# Mutating a minibinder against an archaeal metal-dependent hydrolase

The surface covered by the binder consisted mostly of loops, rich in tyrosine and histidine, together with an isoleucine and two lysines on helices. It belonged to a metal-dependent hydrolase from unclassified Candidatus Altiarchaeales.

Target sequence: MQMKISWLGHASIRIETMGRVIYIDPYQIEDKREDADIILITHEHYDHCDIKSVKNIRKHDTTILTTKNAGDKFSGTRNMGIMRPGDVTEIDGIRIIATHSYNINKKFHPKGSGIGFIIESEGKRIYHAGDSDLIPEMEDLQDIDVALLPIGGTYTMNVDDAVNAVKVINPRIAVPIHYGSIVGSRSDADKFLKRVTEETETRVEILENRDMEI

Starting minibinder, 72 residues: SHEDNIERVYRYFMRKYGVTDLDDIEDKFWDLFDENADDMLDDLLEMIADAEDAGDTAMADALVDVFGEFFV

Computed backbone of the complex, before any changes:
């Protein structure tokens, strides 16, 4: 069986696996899809935790997994879990692992304020870094099939940093995210693809207007 | 100072959205974002561009900090 990964723009990701639908960092989703089984939110900033988007994709029984600060925005939500780096939750045979995600020399994402995620399903490991710089904990990531990495710069990794993160993580596939809306552009994604292809064995997939199956 | 510029940014948005009681200004600024995030995002990005075009790096830095605290 194949996992389907869709980039919905910025940091928003949709994954279909095991007959379930997972969203990560929903933002500017205006259609009433009402199809989410699991919603993962890396942190409370409005471009990752868009309450209107959450309302458009959630069902009655949707599980939301996020940080304390982002979770406070969903008071009264029945199926919500607060995760810290290293926490693991399993839902319907899908394992969700929270990872470290923070800035090194920027103040916008202090250590402890946000998380990344690994989704483990169907023998695959999908890593969403959240709004992270290249951090030492990325050296501990093992067997990553797809790494979803911010490249937009200013508040997160720029292209150079993200290329170095690929070298550290050594995923099978890298997907650039966090560009084309608020920061960064397709030109950054093209530079990322060129550099990763030239400097590593990792394949790059740019998911504008297409899905990926693995 | 940098903090003075941040407060000027907060006060600009309070005036724009008709908030006259400026006690707890930072909390009220956060509340404005809950109601108006898309418009305020557009405004902040334009203000950053305008400050950079004017060579006002001190204001640009303050705007980037305000933006980065709530949006990215």

Every structure and outcome here was predicted by computer, and none was tested in the laboratory. Each step mutated the incumbent, meaning the best binder so far, and was judged against it.

Step 1. F33->N, D34->T and A37->K, all in binder helix 2, came out behind in the prediction. Neither the start nor this variant could be placed reliably on the target, so contacts could not explain the difference. The start remained the incumbent.

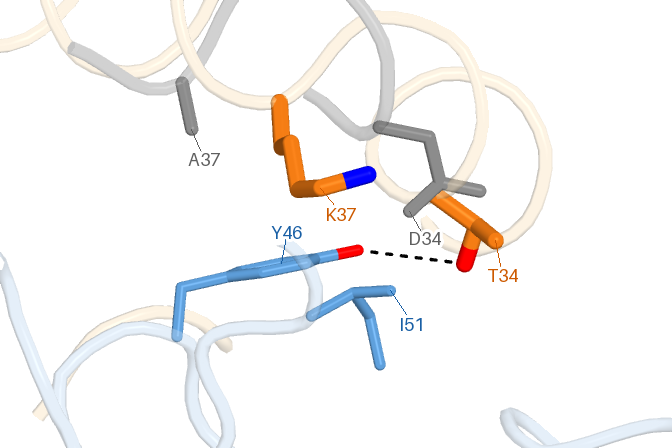
A37->K and D34->T with target Y46 and I51, showing old side chains in gray, new ones in orange and target residues in blue. Dashes in these pictures mark polar contacts in a single prediction; only those that persist from model to model count as bonds in the text.

Step 2. V64->M and F67->L, in helix 3, put the design far ahead in the prediction and made it the incumbent. The binder now took a definite position, with M64 forming a backbone hydrogen bond to target Y155 and L67 resting against target Y155 and I182. Leucine may have fitted this hydrophobic patch better than a bulky phenyl ring, but neither mutation was tested alone.

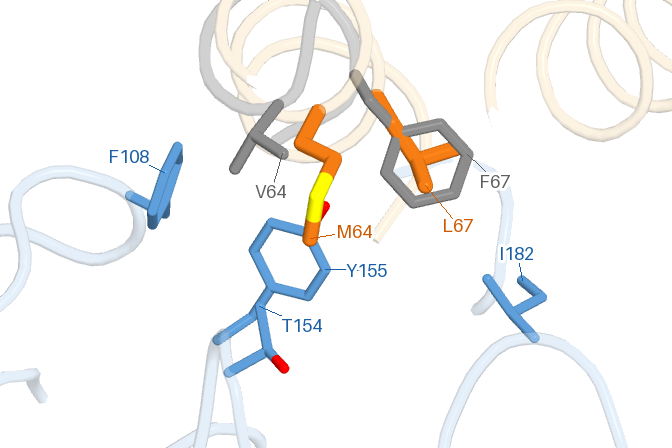
F67->L and V64->M with target F108, T154, Y155 and I182.

Step 3. With A37->L in helix 2, the design fell behind. Leucine lay against target Y46 as alanine had, but the surrounding contacts shifted. A hydrogen bond to Y46 passed from binder D38 to D34, while binder F70 met Y46 and binder D65 met target K107. Binder L67 lost both target Y155 and I182, suggesting that the larger side chain had nudged the binder out of position.

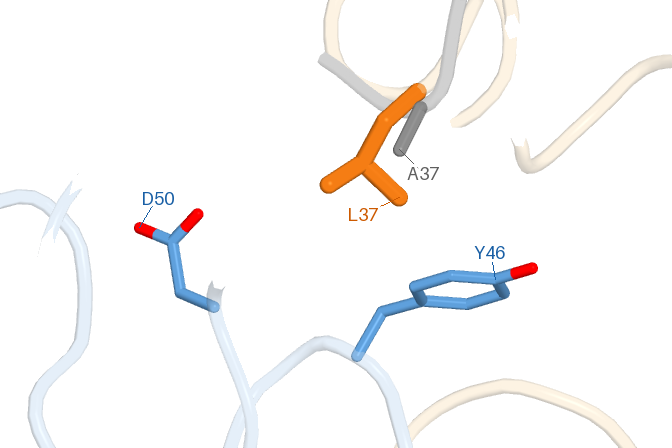
A37->L with target Y46 and D50.

Step 4. L22->E in a loop and M64->E in helix 3 came out behind and were dropped. Binder position 22 had no lasting target contact in either form, and position 64 kept its backbone hydrogen bond to target Y155. The contacts left the loss unexplained.

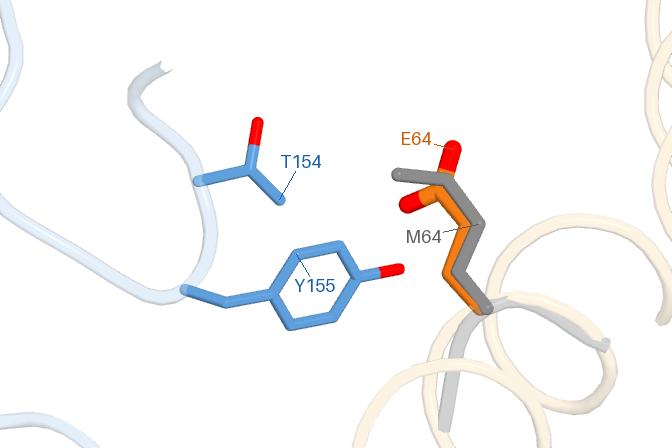
M64->E with target T154 and Y155.

Step 5. Pairing M47->L in helix 2 with M64->E also left the design behind the incumbent. Neither residue at binder position 47 engaged the target consistently, and the backbone bond to target Y155 again survived. The shared glutamate was a possible cause in this background, though it was never isolated.

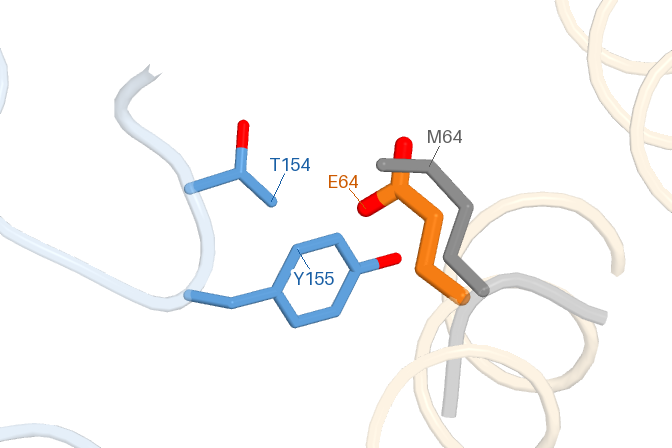
M64->E alongside target T154 and Y155.

Step 6. A37->G came out ahead in the prediction and was carried forward. Glycine only grazed target Y46, where alanine had pressed against it, and neighboring binder D38 gained a backbone hydrogen bond to that tyrosine. Glycine usually destabilizes a helix, but here removing a methyl group probably allowed a closer approach. That reading also fitted the setback with leucine.

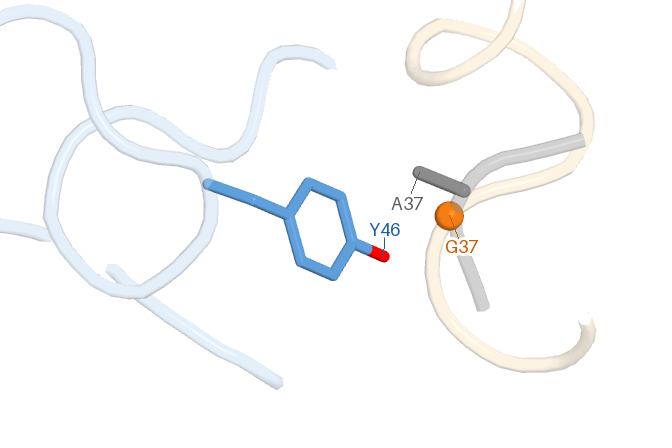
A37->G with target Y46.

Step 7. The variant carrying D34->M and M64->E landed far behind. Binder D34 had lightly brushed target I51 and K73, whereas methionine settled against I51 alone. Position 64 kept its backbone bond to target Y155. Removing a negative charge near a lysine may have cost more than the hydrophobic contact returned, although the two mutations could not be separated.

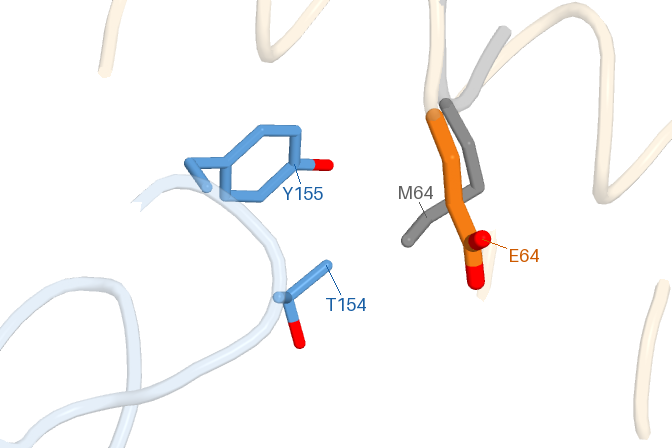
M64->E shown with target T154 and Y155.

Step 8. D38->Q in helix 2 and F70->Y in helix 3 moved the design ahead, giving a new incumbent. Binder D38 had formed a salt bridge with target K52 but also sat near the negative charge of target E30. Neutral glutamine gave up that bridge and one hydrogen bond to target Y46, kept the backbone bond and packing there, and gained a hydrogen bond to target Q28. Binder Y70 preserved the main-chain pairing with Y46, which binder L41 now also touched. Relief of charge repulsion plausibly helped, but either mutation could have contributed.

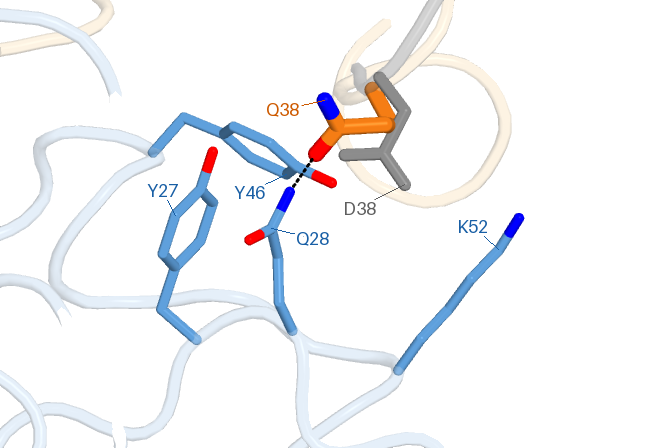
D38->Q with target Y27, Q28, Y46 and K52.

Step 9. On its own, D34->Q came out far behind in the prediction. Aspartate had only skimmed target I51 and K52, while glutamine leaned on I51 and hydrogen-bonded to the backbone of target C49 and I51. Binder W30 gained contact with target K73, but binder E35 lost its backbone hydrogen bond to K52. Added contacts thus did not ensure a better design, and this lysine-flanked spot seemed to prefer a short, acidic side chain.

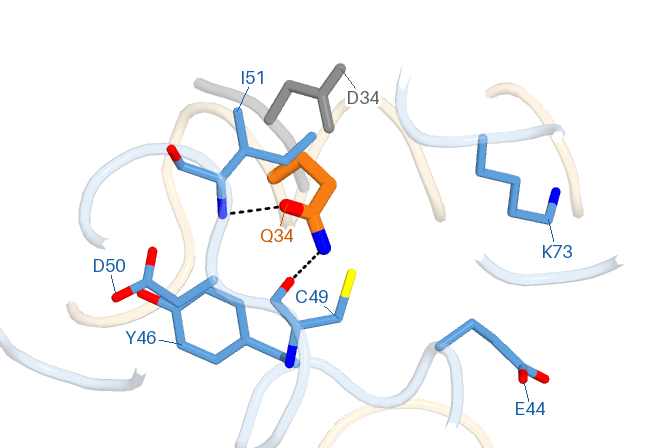
D34->Q with target C49, I51, K73 and nearby residues.

Step 10. Together, F33->V in helix 2 and M64->E and E69->G in helix 3 came out ahead, and all three were kept. Valine retained the contact with target Y46, and glycine the backbone hydrogen bond to target H45. Position 64 lost its bond to target Y155 and only brushed that residue and F108. Binder D34 gained packing against target K73, while binder D65 lost it against F108. Since M64->E had appeared in three losing variants, the smaller residues at 33 or 69 were likelier sources of the gain, though neither was isolated.

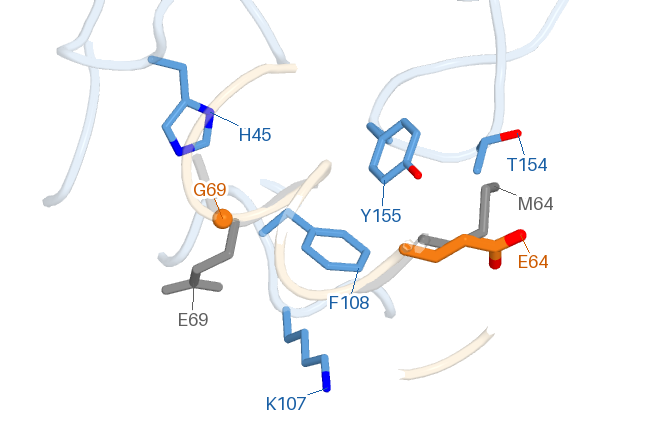
E69->G and M64->E with target H45, K107, F108, T154 and Y155.

Step 11. H2->E, in helix 1, finished about level with the incumbent and was not adopted. Both residues made only glancing contact with target K107. An opposite charge apparently offered little at the fringe of the interface.

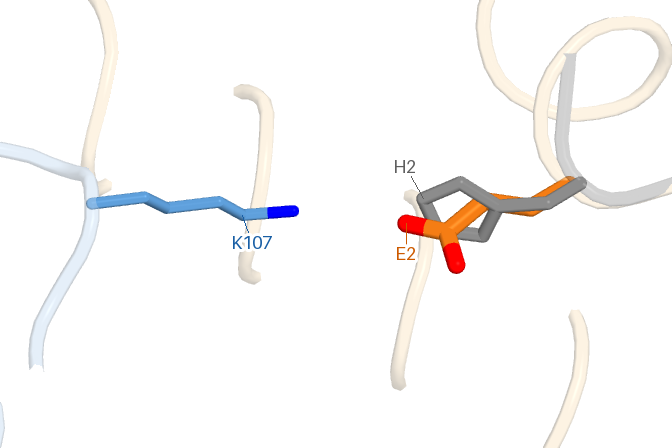
H2->E with target K107.

Step 12. D34->E and Q38->T in helix 2, with F71->R in helix 3, sent the design far behind. The binder no longer had a dependable placement. In the incumbent, D34 had formed a salt bridge with target K73, Q38 had hydrogen-bonded to target Y27, Q28 and Y46, and F71 had lain against Y46 while pairing backbones with target D47. Three well-connected positions changed at once, so the blame could not be assigned to one.

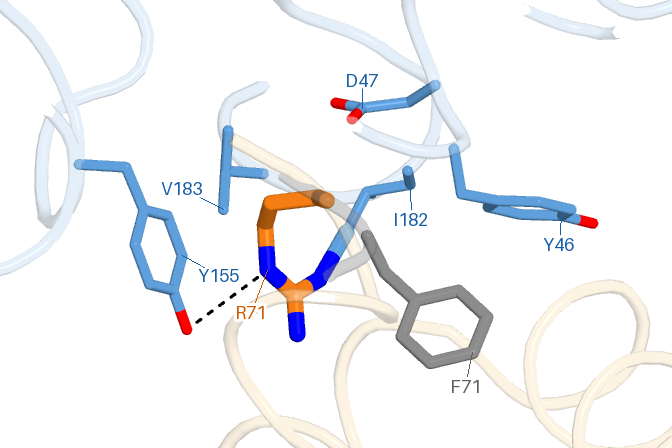
F71->R with target Y46, D47, Y155, I182 and V183.

Step 13. The prediction placed the combination of V33->E, E35->S and E64->L far behind. Binder E33 still lay against target Y46 and added a hydrogen bond to its backbone and a salt bridge with target K73. Serine lost position 35's faint contact with target K52, and L64 regained the backbone bond to target Y155. The cost of stripping water from a carboxylate at position 33 may have outweighed the new bonds, but the contacts alone did not account for the drop.

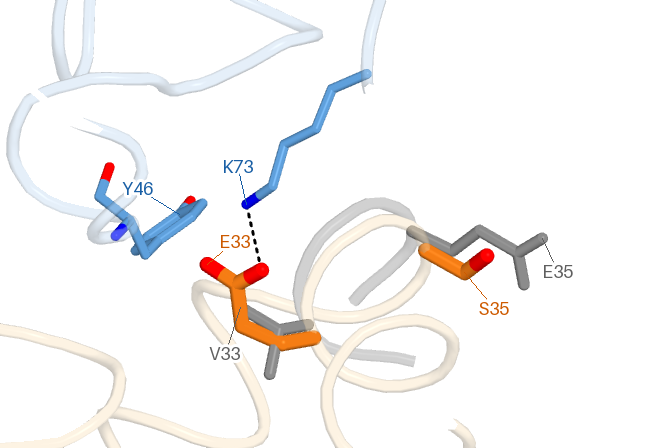
V33->E and E35->S with target Y46 and K73.

Step 14. V33->L and E64->F came out roughly even, leaving the incumbent in place. Leucine made less contact with target Y46 than valine had, F64 formed the backbone bond to target Y155, and binder Q38 lost its hydrogen bond to target Y27. Small gains and losses may have cancelled.

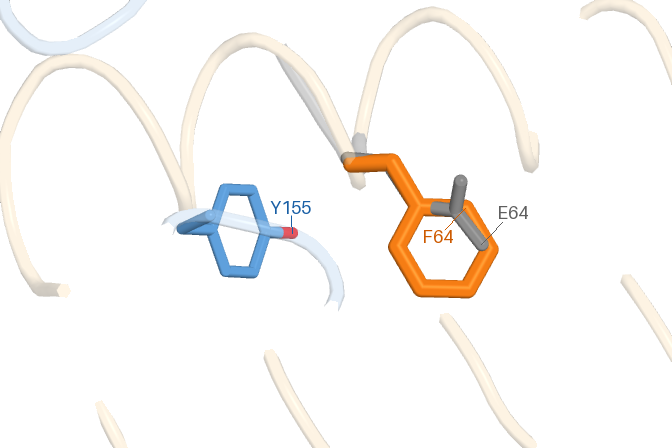
E64->F with target Y155.

Step 15. E64->V and D65->E, in helix 3, made no clear difference in the prediction and were not retained. Valine sat more closely against target Y155, and E65 kept the salt bridge with target K107 while also packing against it. Either acidic residue seemed able to serve that lysine.

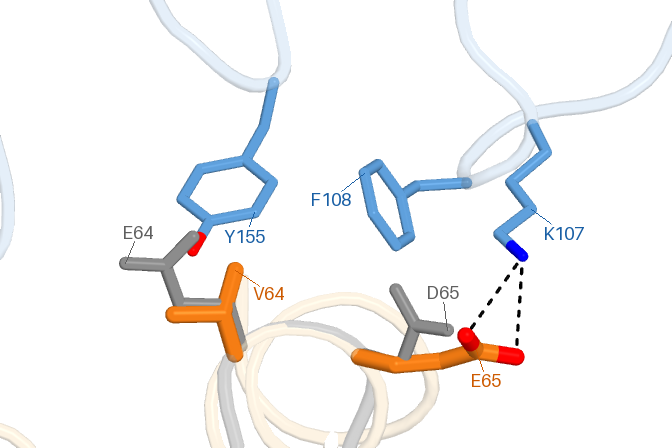
D65->E and E64->V with target K107, F108 and Y155.

The best design overall was the incumbent from step 10, which came out far ahead of the start and had a confidently predicted interface. Relative to the start, it carried F33->V, A37->G, D38->Q, V64->E, F67->L, E69->G and F70->Y.

Final sequence: SHEDNIERVYRYFMRKYGVTDLDDIEDKFWDLVDENGQDMLDDLLEMIADAEDAGDTAMADALEDVLGGYFV

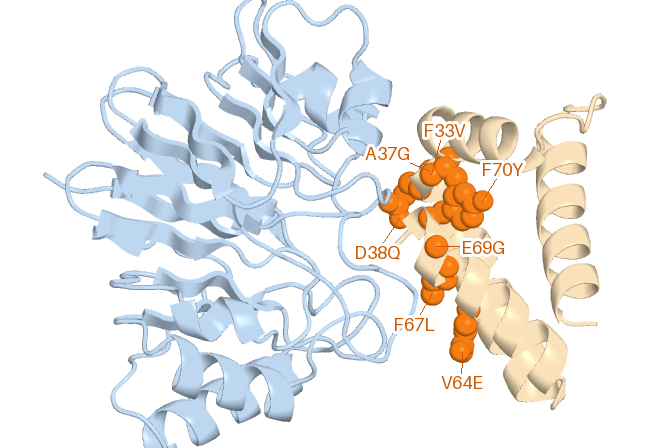
The final complex, with the target in pale blue, the binder in pale orange and side chains that differ from the start as orange spheres.

The predictions favored a binder that surrounded target Y46 without crowding it. Binder V33, Q38, L41 and F71 lay against that tyrosine, and glycine did best of the residues tried at 37. Elsewhere on helix 2, W30 covered target E44, H45 and K73, the short acid D34 paired with K73, and the neutral amide of Q38 reached target Y27 and Q28.

Toward the binder's C-terminus, the favored design set aliphatic L67 and V72 against target Y155 and an acid at 65 beside target K107. Binder residues 69 to 72 made backbone hydrogen bonds with target H45, Y46, D47 and H109, while position 64 showed no consistent side-chain preference. The predictions argued against bulk at 37 and against replacing D34 and, less certainly because those mutations came in groups, against a polar or charged residue at 33, threonine at 38 or arginine at 71.